The starting design was a nanobody, modelled against a carrier domain-containing protein from Eubacteriales.

Target: MNTFVLDFIEKNNLVKINSIDESLFLKGKIQQSFFMYLIIEIEDKYGISFEDEELVIENFDTIQLIESMVICKLEKS

Starting nanobody: QVQLQESGGGLVQAGGSLRLSCAASGRTFGDDSMAWFRQTPGKEREFVAAILGRRGSTLYADSVKGRLTISRGNAKNTVSLQMNVLKPDDTAVYYCAAIRRRSDYRDDYWGQGTQVTVSS

This is the structural model for those sequences.
């Protein structure tokens, strides 16, 4: 996995992410409204679509979790 | 140029229901994501719900989950927000947004808003 997701998040939120395990949404580093924009960008970048059941903010709360979700969708496509 | 027109706002008692509608006009929004935001005076706009891209997956803010339902109308450029079990905290101006693919989110298209007022 590459730096695309990290760069997108840092640029659009003017933050620095210090580790792949750092909470993004649930501890308030990033506004939860950004979650929608993150999903739109990921789906467009990788050509994938998440199911409604997968679109739970807890599944995307760290860089590591986001990359795991993307990899999982790519392997099943 | 994209134009968005909200409708369906109004005054309702707590526990009641409203259905908001939004029509987008302009090219290429059939597959675009659409969303509802809301704003009270002195606060930033708050995400409410979105319907995403070609599959139509839906997202909801935790504060409205289970009470509000976003759906597309028969035309691809329309979106509705069914609002049930309304609470006074739901009082706000509700904005429809059309989200461009690969966009800087500041380039989203917004309607003028429709007032929803929930009385206790």
């Amino acid at each position: 996995m590459n730096t695309f997701v990290l760069d997108f998040i840092e640029k659009n939120n003017l933050v620095k992410i210090n580790s792949i395990d750092e909470s993004l949404f649930l501890k308030g580093k990033i506004q939860q409204s950004f979650f929608m924009y993150l999903i739109i960008e990921i789906e467009d970048k990788y050509g994938i679509s998440f199911e409604d059941e997968e679109l739970v903010i807890e599944n995307f709360d760290t860089i590591q979790l986001i990359e795991s979700m993307v990899i999982c969708k790519l392997e099943k496509s | 140029q994209v134009q968005l027109q909200e409708s369906g706002g109004g005054l309702v008692q707590a526990g009641g229901s409203l259905r908001l509608s939004c029509a987008a006009s302009g090219r290429t929004f059939g597959d675009d994501s659409m969303a509802w935001f809301r704003q009270t005076p002195g606060k930033e706009r708050e995400f409410v719900a979105a319907i995403l891209g070609r599959r139509g997956s839906t997202l909801y803010a935790d504060s409205v989950k289970g009470r509000l339902t976003i759906s597309r109308g028969n035309a691809k450029n329309t979106v509705s927000l069914q609002m049930n079990v309304l609470k006074p905290d739901d009082t706000a101006v509700y904005y429809c947004a059309a989200i461009r693919r690969r966009s800087d989110y500041r380039d989203d298209y917004w309607g003028q808003g429709t007032q929803v007022t929930v009385s206790s």

Numbering is sequential along each chain, with no antibody scheme applied. The nanobody lay across a largely hydrophobic helical face, covering the target's Met36, Tyr37 and Ile40 with CDR and framework side chains. CDR2 ran beside the target's loop from Ser49 to Asp52, while the binder's Arg55 and Arg101 formed salt bridges to the target's Glu51 and Asp44, respectively.

All the structures and changes in binding described here came from computation, with nothing measured at the bench. Each design was made from the best one so far, the template, and compared with it. Edited residues always belong to the binder, and the residues they contact to the target.

## Design 1

Leu52→Val and Ser57→Ile both fell in CDR2. The leucine had rested on Ile39 and Ile40, and the serine had hydrogen-bonded to the backbone of Phe50. The predicted outcome was a large loss of affinity, and the starting design remained the template. No reliable pose emerged, but valine has less reach and isoleucine has no hydroxyl, so either could have contributed.

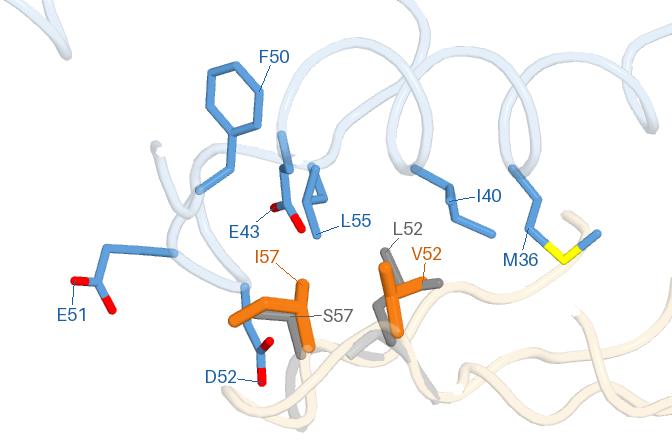
Leu52→Val and Ser57→Ile, laid onto the template's pose near Ile40 and Phe50, with old side chains gray, new ones orange and target residues blue. Each close-up shows one of several predicted models, with close polar atoms joined by dashes; the text counts only contacts that most of the models share.

## Design 2

This design combined Arg54→Tyr and Leu59→Ile in CDR2 with Ile99→Arg in CDR3. Arg54 had only grazed Ser49, whereas Leu59 had lain against Phe35, Met36 and Leu55, and Ile99 against Met36, Tyr37 and Ile40. Judged against the template, predicted binding was greatly diminished. The complex could not be modelled with confidence. A charge placed on the hydrophobic face at 99 is one suspect, and an awkwardly branched side chain at 59 another.

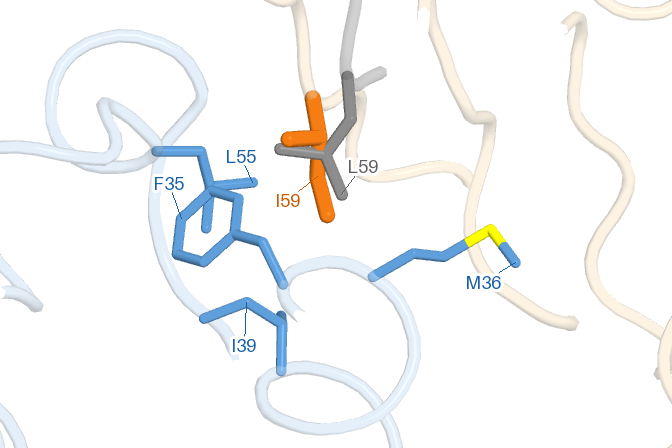
Leu59→Ile beside the target's Phe35, Met36, Ile39 and Leu55.

## Design 3

Ser57→Lys replaced the hydrogen-bond partner of the Phe50 backbone, and Asp108→Asn altered a CDR3 residue that both hydrogen-bonded to and leaned on Tyr37. After these edits, the binder showed a loss in predicted affinity. Its placement was uncertain. Lysine may be too long for serine's close approach, and a neutral amide generally accepts tyrosine's hydrogen bond less strongly than a carboxylate does.

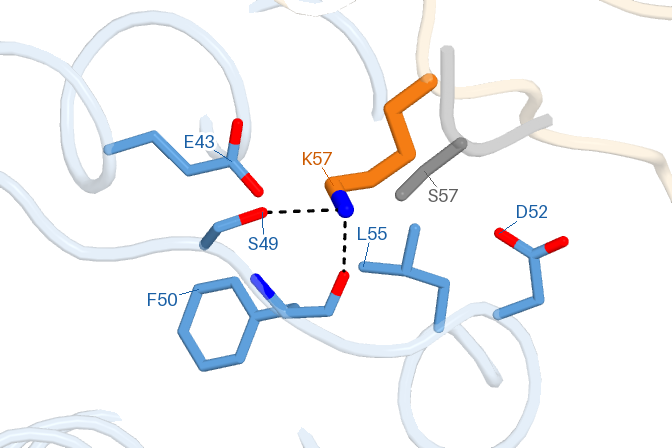
Ser57→Lys near the target's Ser49, Phe50 and Asp52.

## Design 4

Leu52→Tyr put a ring where leucine had met Ile39 and Ile40, and Asp108→Ala trimmed the side chain bonded to Tyr37. The variant's predicted binding fell far below the template's. With no trustworthy pose, the cause was unclear, though alanine cannot keep that side-chain hydrogen bond and tyrosine may have crowded the helix.

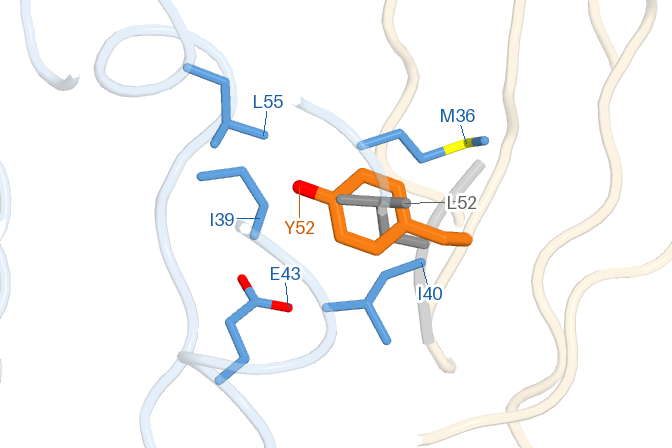
Leu52→Tyr beside the target's Met36, Ile39, Ile40 and Glu43.

## Design 5

Arg55→Lys in CDR2 came with Arg106→Phe and Asp108→Glu in CDR3. Arg55 had touched Ser49 and paired with Glu51, Arg106 had no persistent partner, and Asp108 had held Tyr37. The prediction was a gain of affinity, and this became the template.

Lys55 and Glu108 preserved their predecessors' contacts, while Phe106 settled against Phe8, Tyr37 and Ile40. The binder's Arg101 gained a salt bridge to Glu41, although its Leu59 lost touch with Leu55 and its Ile99 with Ile40. Covering more hydrophobic surface with the new ring is an attractive explanation, but the three edits were not separated.

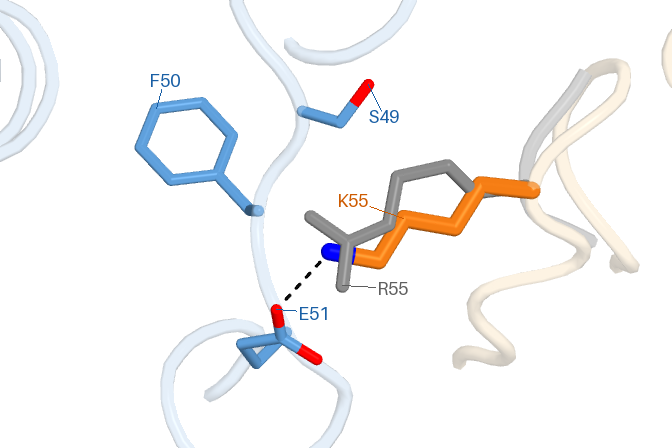
Arg55→Lys beside the target's Ser49, Phe50 and Glu51.

## Design 6

Ser57→Ala removed the hydroxyl facing the Phe50 backbone, and Phe106→Tyr added one to the ring lying on Phe8, Tyr37 and Ile40. Relative to the template, the pair weakened predicted binding.

Ala57 merely brushed the target's loop. Tyr106 kept Phe8 and Tyr37 and hydrogen-bonded to the latter's backbone, but gave up Ile40. The binder's Leu59 regained Leu55, while its Glu108 stopped packing against Tyr37. The new interactions apparently did not repay the lost ones.

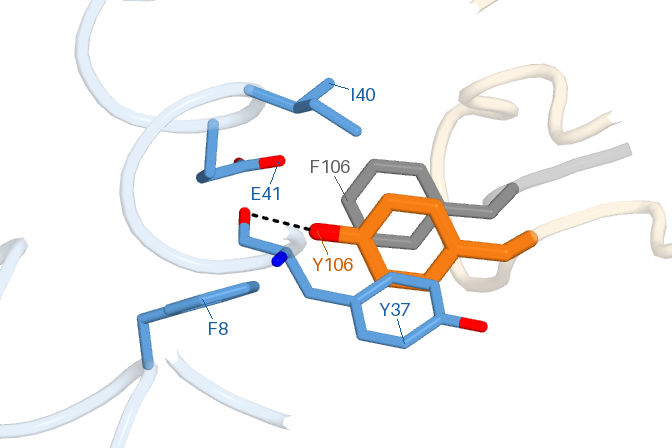
Phe106→Tyr among the target's Phe8, Tyr37, Ile40 and Glu41.

## Design 7

Leu52→Lys, Ser57→Arg and Phe106→His changed, respectively, a contact with the helix around Ile39, the bond to the Phe50 backbone, and the ring on Phe8, Tyr37 and Ile40. After these edits, expected affinity dropped sharply, and no convincing pose was found. Although the target is acidic, positive charge probably could not substitute for hydrophobic packing or a short hydrogen bond.

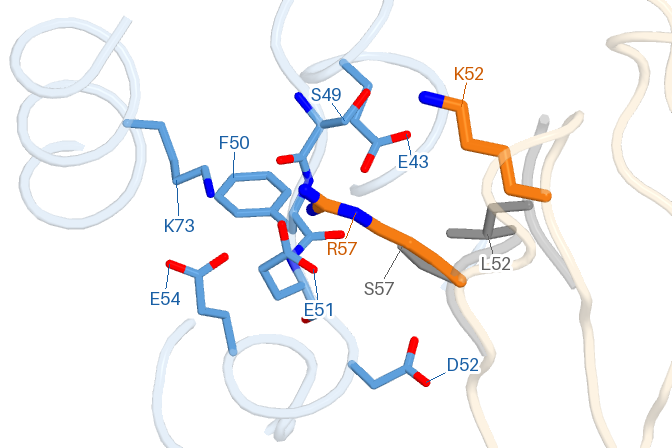
Leu52→Lys and Ser57→Arg, laid onto the template's pose near the target's Glu43, Phe50, Glu51 and Asp52.

## Design 8

The edits were Ser57→Val, Ile99→Leu and Phe106→Leu. Ser57 had bonded to the Phe50 backbone, Ile99 had touched Met36 and Tyr37, and Phe106 had covered Phe8, Tyr37 and Ile40. In the prediction, this variant badly underperformed the template, and its binding mode was unresolved. All three replacements were hydrophobic, but they sacrificed a hydroxyl, a β-branch and a flat ring, any of which may have mattered.

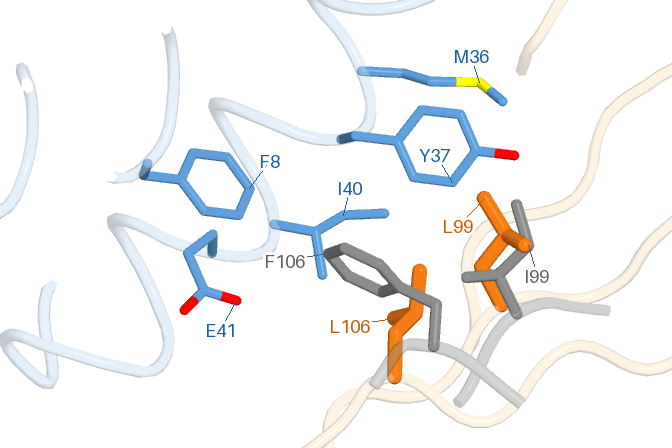
Ile99→Leu and Phe106→Leu near the target's Phe8, Met36, Tyr37 and Ile40.

## Design 9

Gly53→Arg and Leu59→Phe both enlarged CDR2. The glycine had made no lasting contact, and the leucine had sat on Phe35 and Met36. The predicted result was a large gain of affinity, making this the new template.

Arg53 formed a salt bridge with Asp44, and Phe59 spanned Phe35, Met36 and Leu55. The binder's Arg54 also came to lie on Glu43 and Gly47, hydrogen-bonding to the Gly47 backbone, while its Leu52 let go of Ile40. Better charge pairing, a fuller hydrophobic patch and the engagement of Arg54 could all have helped.

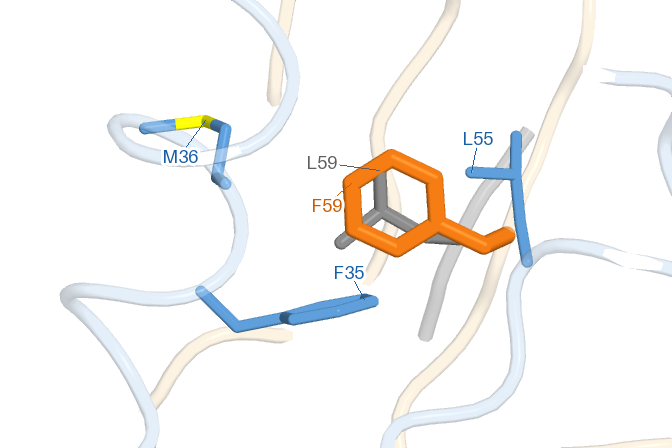
Leu59→Phe against the target's Phe35, Met36 and Leu55.

## Design 10

Gly30→Ser changed a CDR1 residue with no regular target partner, and Ile99→Val shortened one that, in this template, touched Met36, Tyr37 and Ile40. Judged against the template, predicted binding improved, and both edits were carried forward.

Ser30 likewise stayed clear of the target, and Val99 kept only Tyr37 and Ile40. These contacts do not explain the gain. Serine might have stiffened CDR1, or valine might have eased crowding while retaining the β-branch.

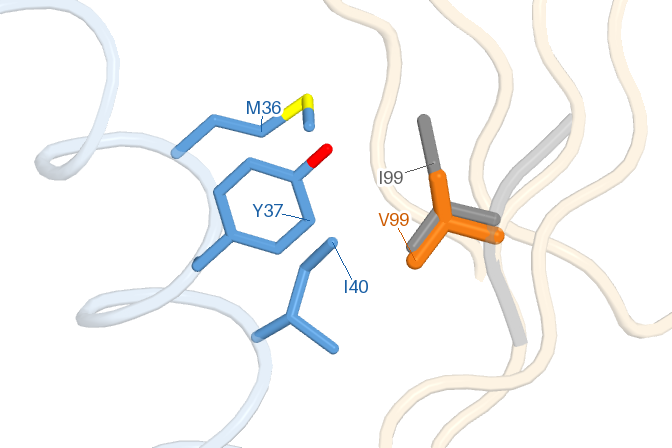
Ile99→Val beside the target's Met36, Tyr37 and Ile40.

## Design 11

Ser33→Thr added a methyl group where CDR1 met Ile40, and Ser57→Ile replaced the serine bonded to the Phe50 backbone. Afterwards, the binder's predicted affinity lay far below the template's, and it found no dependable pose. Every replacement of Ser57 so far had accompanied a loss, suggesting that its hydroxyl mattered, although it was never edited alone.

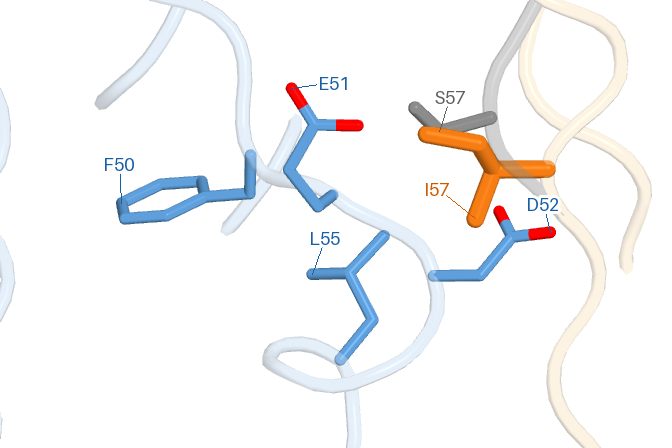
Ser57→Ile near the target's Phe50, Glu51, Asp52 and Leu55.

## Design 12

Phe106→Lys and Glu108→Phe changed the ring on Phe8, Tyr37 and Ile40 and the carboxylate bonded to Tyr37. The variant's modelled binding was much poorer than the template's.

Lys106 made no sustained contact, and Phe108 lay on Met36 and Tyr37 without the hydrogen bond. The binder's Val99 lost Tyr37, its Leu52 traded Ile39 for Ile40, and its Asp62 no longer sat near the like-charged Glu58. A ring at 108 apparently could not replace the ring at 106 and the carboxylate together.

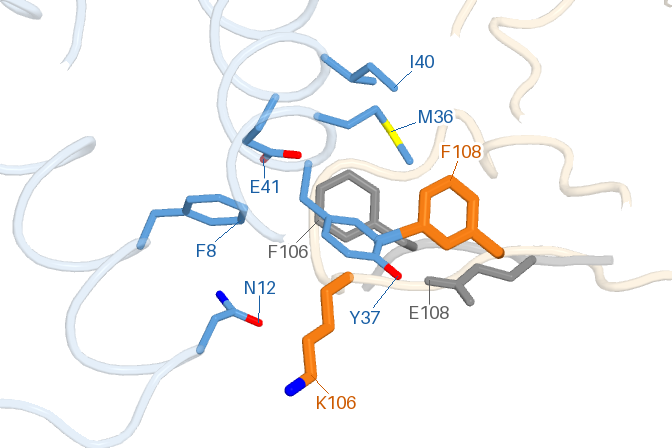
Phe106→Lys and Glu108→Phe near the target's Phe8, Met36, Tyr37 and Ile40.

## Design 13

Ala50→Leu enlarged a CDR2 residue touching Met36, while Leu52→Val shortened the one on Ile39. The predicted outcome was a steep loss of affinity.

Leu50 still met Met36, but Val52 only skimmed Ile39 and Glu43. The binder's Ser57 picked up Leu55, while its Arg54 lost Glu43 and its hydrogen bonds to the backbone of Gly47 and Ile48. Extra bulk at 50, reduced reach at 52, or both may have unseated CDR2.

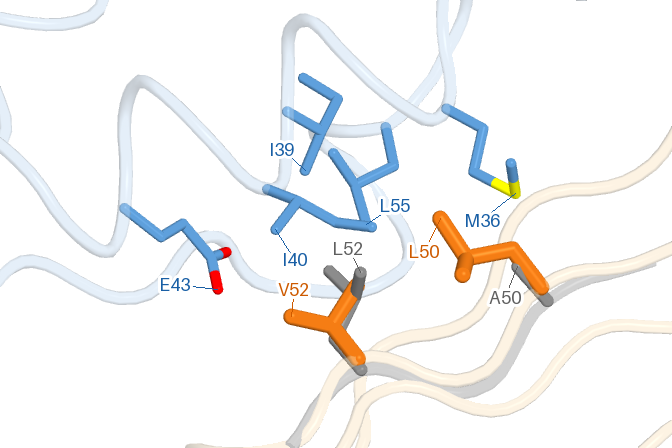
Ala50→Leu and Leu52→Val beside the target's Met36, Ile39 and Glu43.

## Design 14

Lys55→Ser replaced a residue that lay along Ser49 and Glu51, forming a salt bridge with the latter. Arg101→Lys changed one that lay along Glu41 and Asp44 and paired with Glu41. Against the template, the edits greatly diminished predicted binding.

Lys101 kept the arginine's contacts, but Ser55 retained only Ser49. The binder's Arg53 also lost its bridge to Asp44, though its Ser57 gained a hydrogen bond to Asp52. Losing two salt bridges seems the likeliest cause.

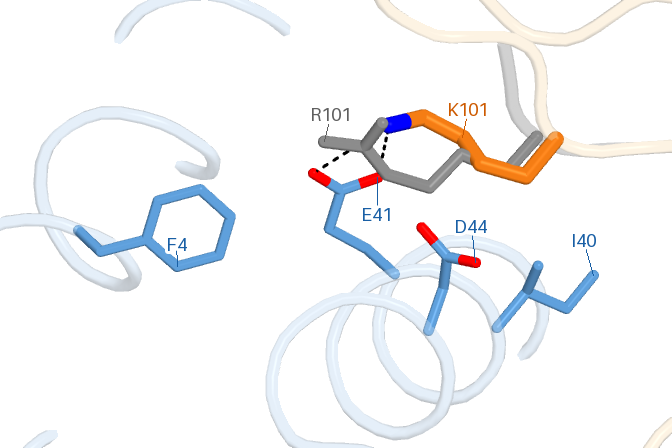
Arg101→Lys near the target's Ile40, Glu41 and Asp44.

## Design 15

Ser33→Asp introduced a charge beside Ile40, and Thr58→Val altered a CDR2 residue whose backbone hydrogen-bonded to Asp52. With these edits, the binder was expected to have lower affinity than the template.

Val58 kept the backbone bond. Asp33 still touched Ile40 but sat close to Glu43, where repulsion is plausible. The binder's Leu52 lost Ile39, and its Arg54 exchanged hydrogen bonds to the Gly47 and Ile48 backbone for one to that of Glu43.

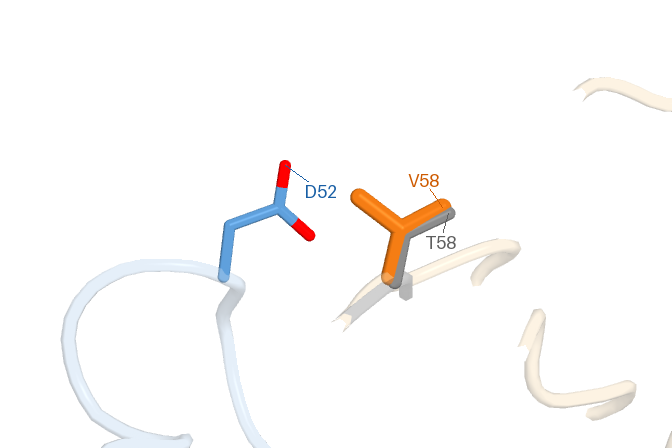
Thr58→Val beside the target's Asp52.

## Design 16

Ala50→Gly removed the methyl group touching Met36, and Arg101→Tyr replaced the salt-bridge partner of Glu41. This variant underperformed the template in predicted binding.

Gly50 lost contact with Met36, as did the binder's framework residue Phe37. Tyr101 still lay on Glu41 and Asp44 but offered them no charge. Both the thinner packing and the missing salt bridge probably cost something.

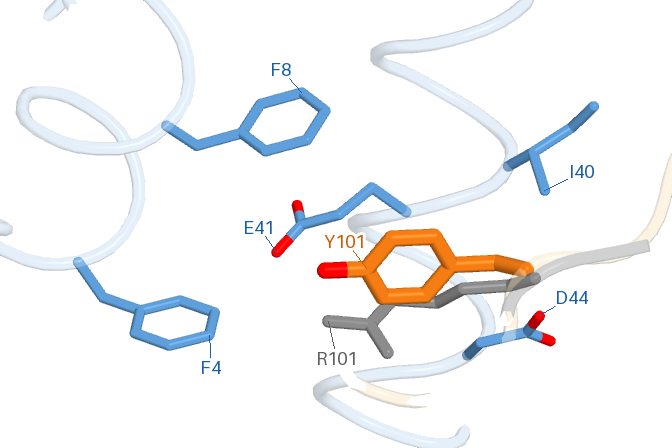
Arg101→Tyr near the target's Phe4, Phe8, Glu41 and Asp44.

## Design 17

Ser33→Val changed the small residue against Ile40, and Phe59→Val the ring across Phe35, Met36 and Leu55. The prediction was a large loss of affinity, so the template stood.

Val33 touched Met36 as well as Ile40, but Val59 no longer reached Met36. The binder's Arg53 lost its bridge to Asp44, and its Arg54 came off Glu43. Valine may have underfilled the space at 59, or overfilled that at 33.

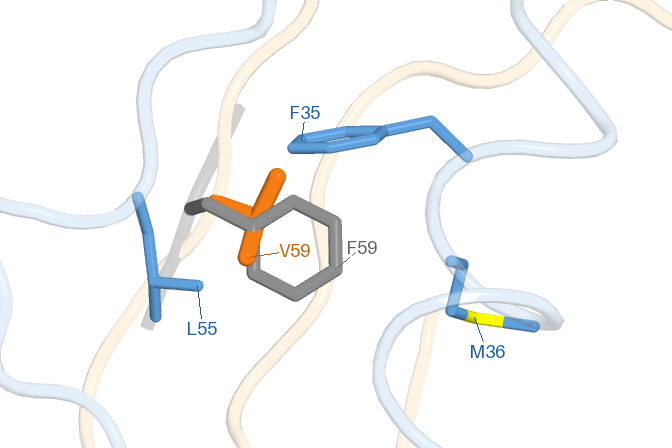
Phe59→Val beside the target's Phe35, Met36 and Leu55.

## The best design and what the target wants

The best overall was design 10, with a confidently modelled interface and predicted binding far above the start. It carried Gly30→Ser, Gly53→Arg, Arg55→Lys, Leu59→Phe, Ile99→Val, Arg106→Phe and Asp108→Glu.

Final nanobody: QVQLQESGGGLVQAGGSLRLSCAASGRTFSDDSMAWFRQTPGKEREFVAAILRRKGSTFYADSVKGRLTISRGNAKNTVSLQMNVLKPDDTAVYYCAAVRRRSDYFDEYWGQGTQVTVSS

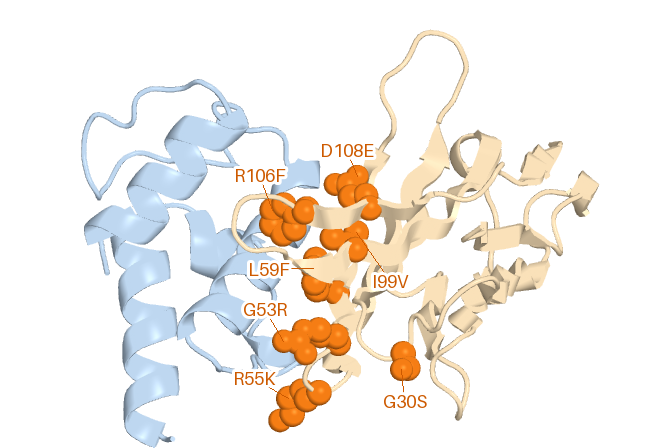
The whole final complex, with the target pale blue, the binder pale orange and side chains that differ from the start as orange spheres.

Because edits always came in groups, the preferences at single positions are inferences. The predictions favor a closely fitted hydrophobic centre, with phenylalanine at binder position 59 over the target's Phe35, Met36 and Leu55, and another at 106 over Phe8, Tyr37 and Ile40. They favor valine at 99, leucine at 52, and small residues at 33 and 50, namely serine and alanine. The binder's framework residues Phe37 and Phe47, never edited, completed the cover of Met36.

Around that centre, the predictions favor positive side chains at binder positions 53, 55 and 101, facing the target's Asp44, Glu51 and Glu41. They also favor arginine at 54 and serine at 57 for bonding to the target's backbone, and a carboxylate at 108 for Tyr37. At 58, the hydrogen bond came from the binder's backbone and survived a change of side chain.

The changes to avoid, on these predictions, are charges at the hydrophobic positions 52, 99 and 106, an acid at 33 near the target's Glu43, β-branched residues at 59, and loss of the hydroxyl at 57 or the charges at 55, 101 and 108.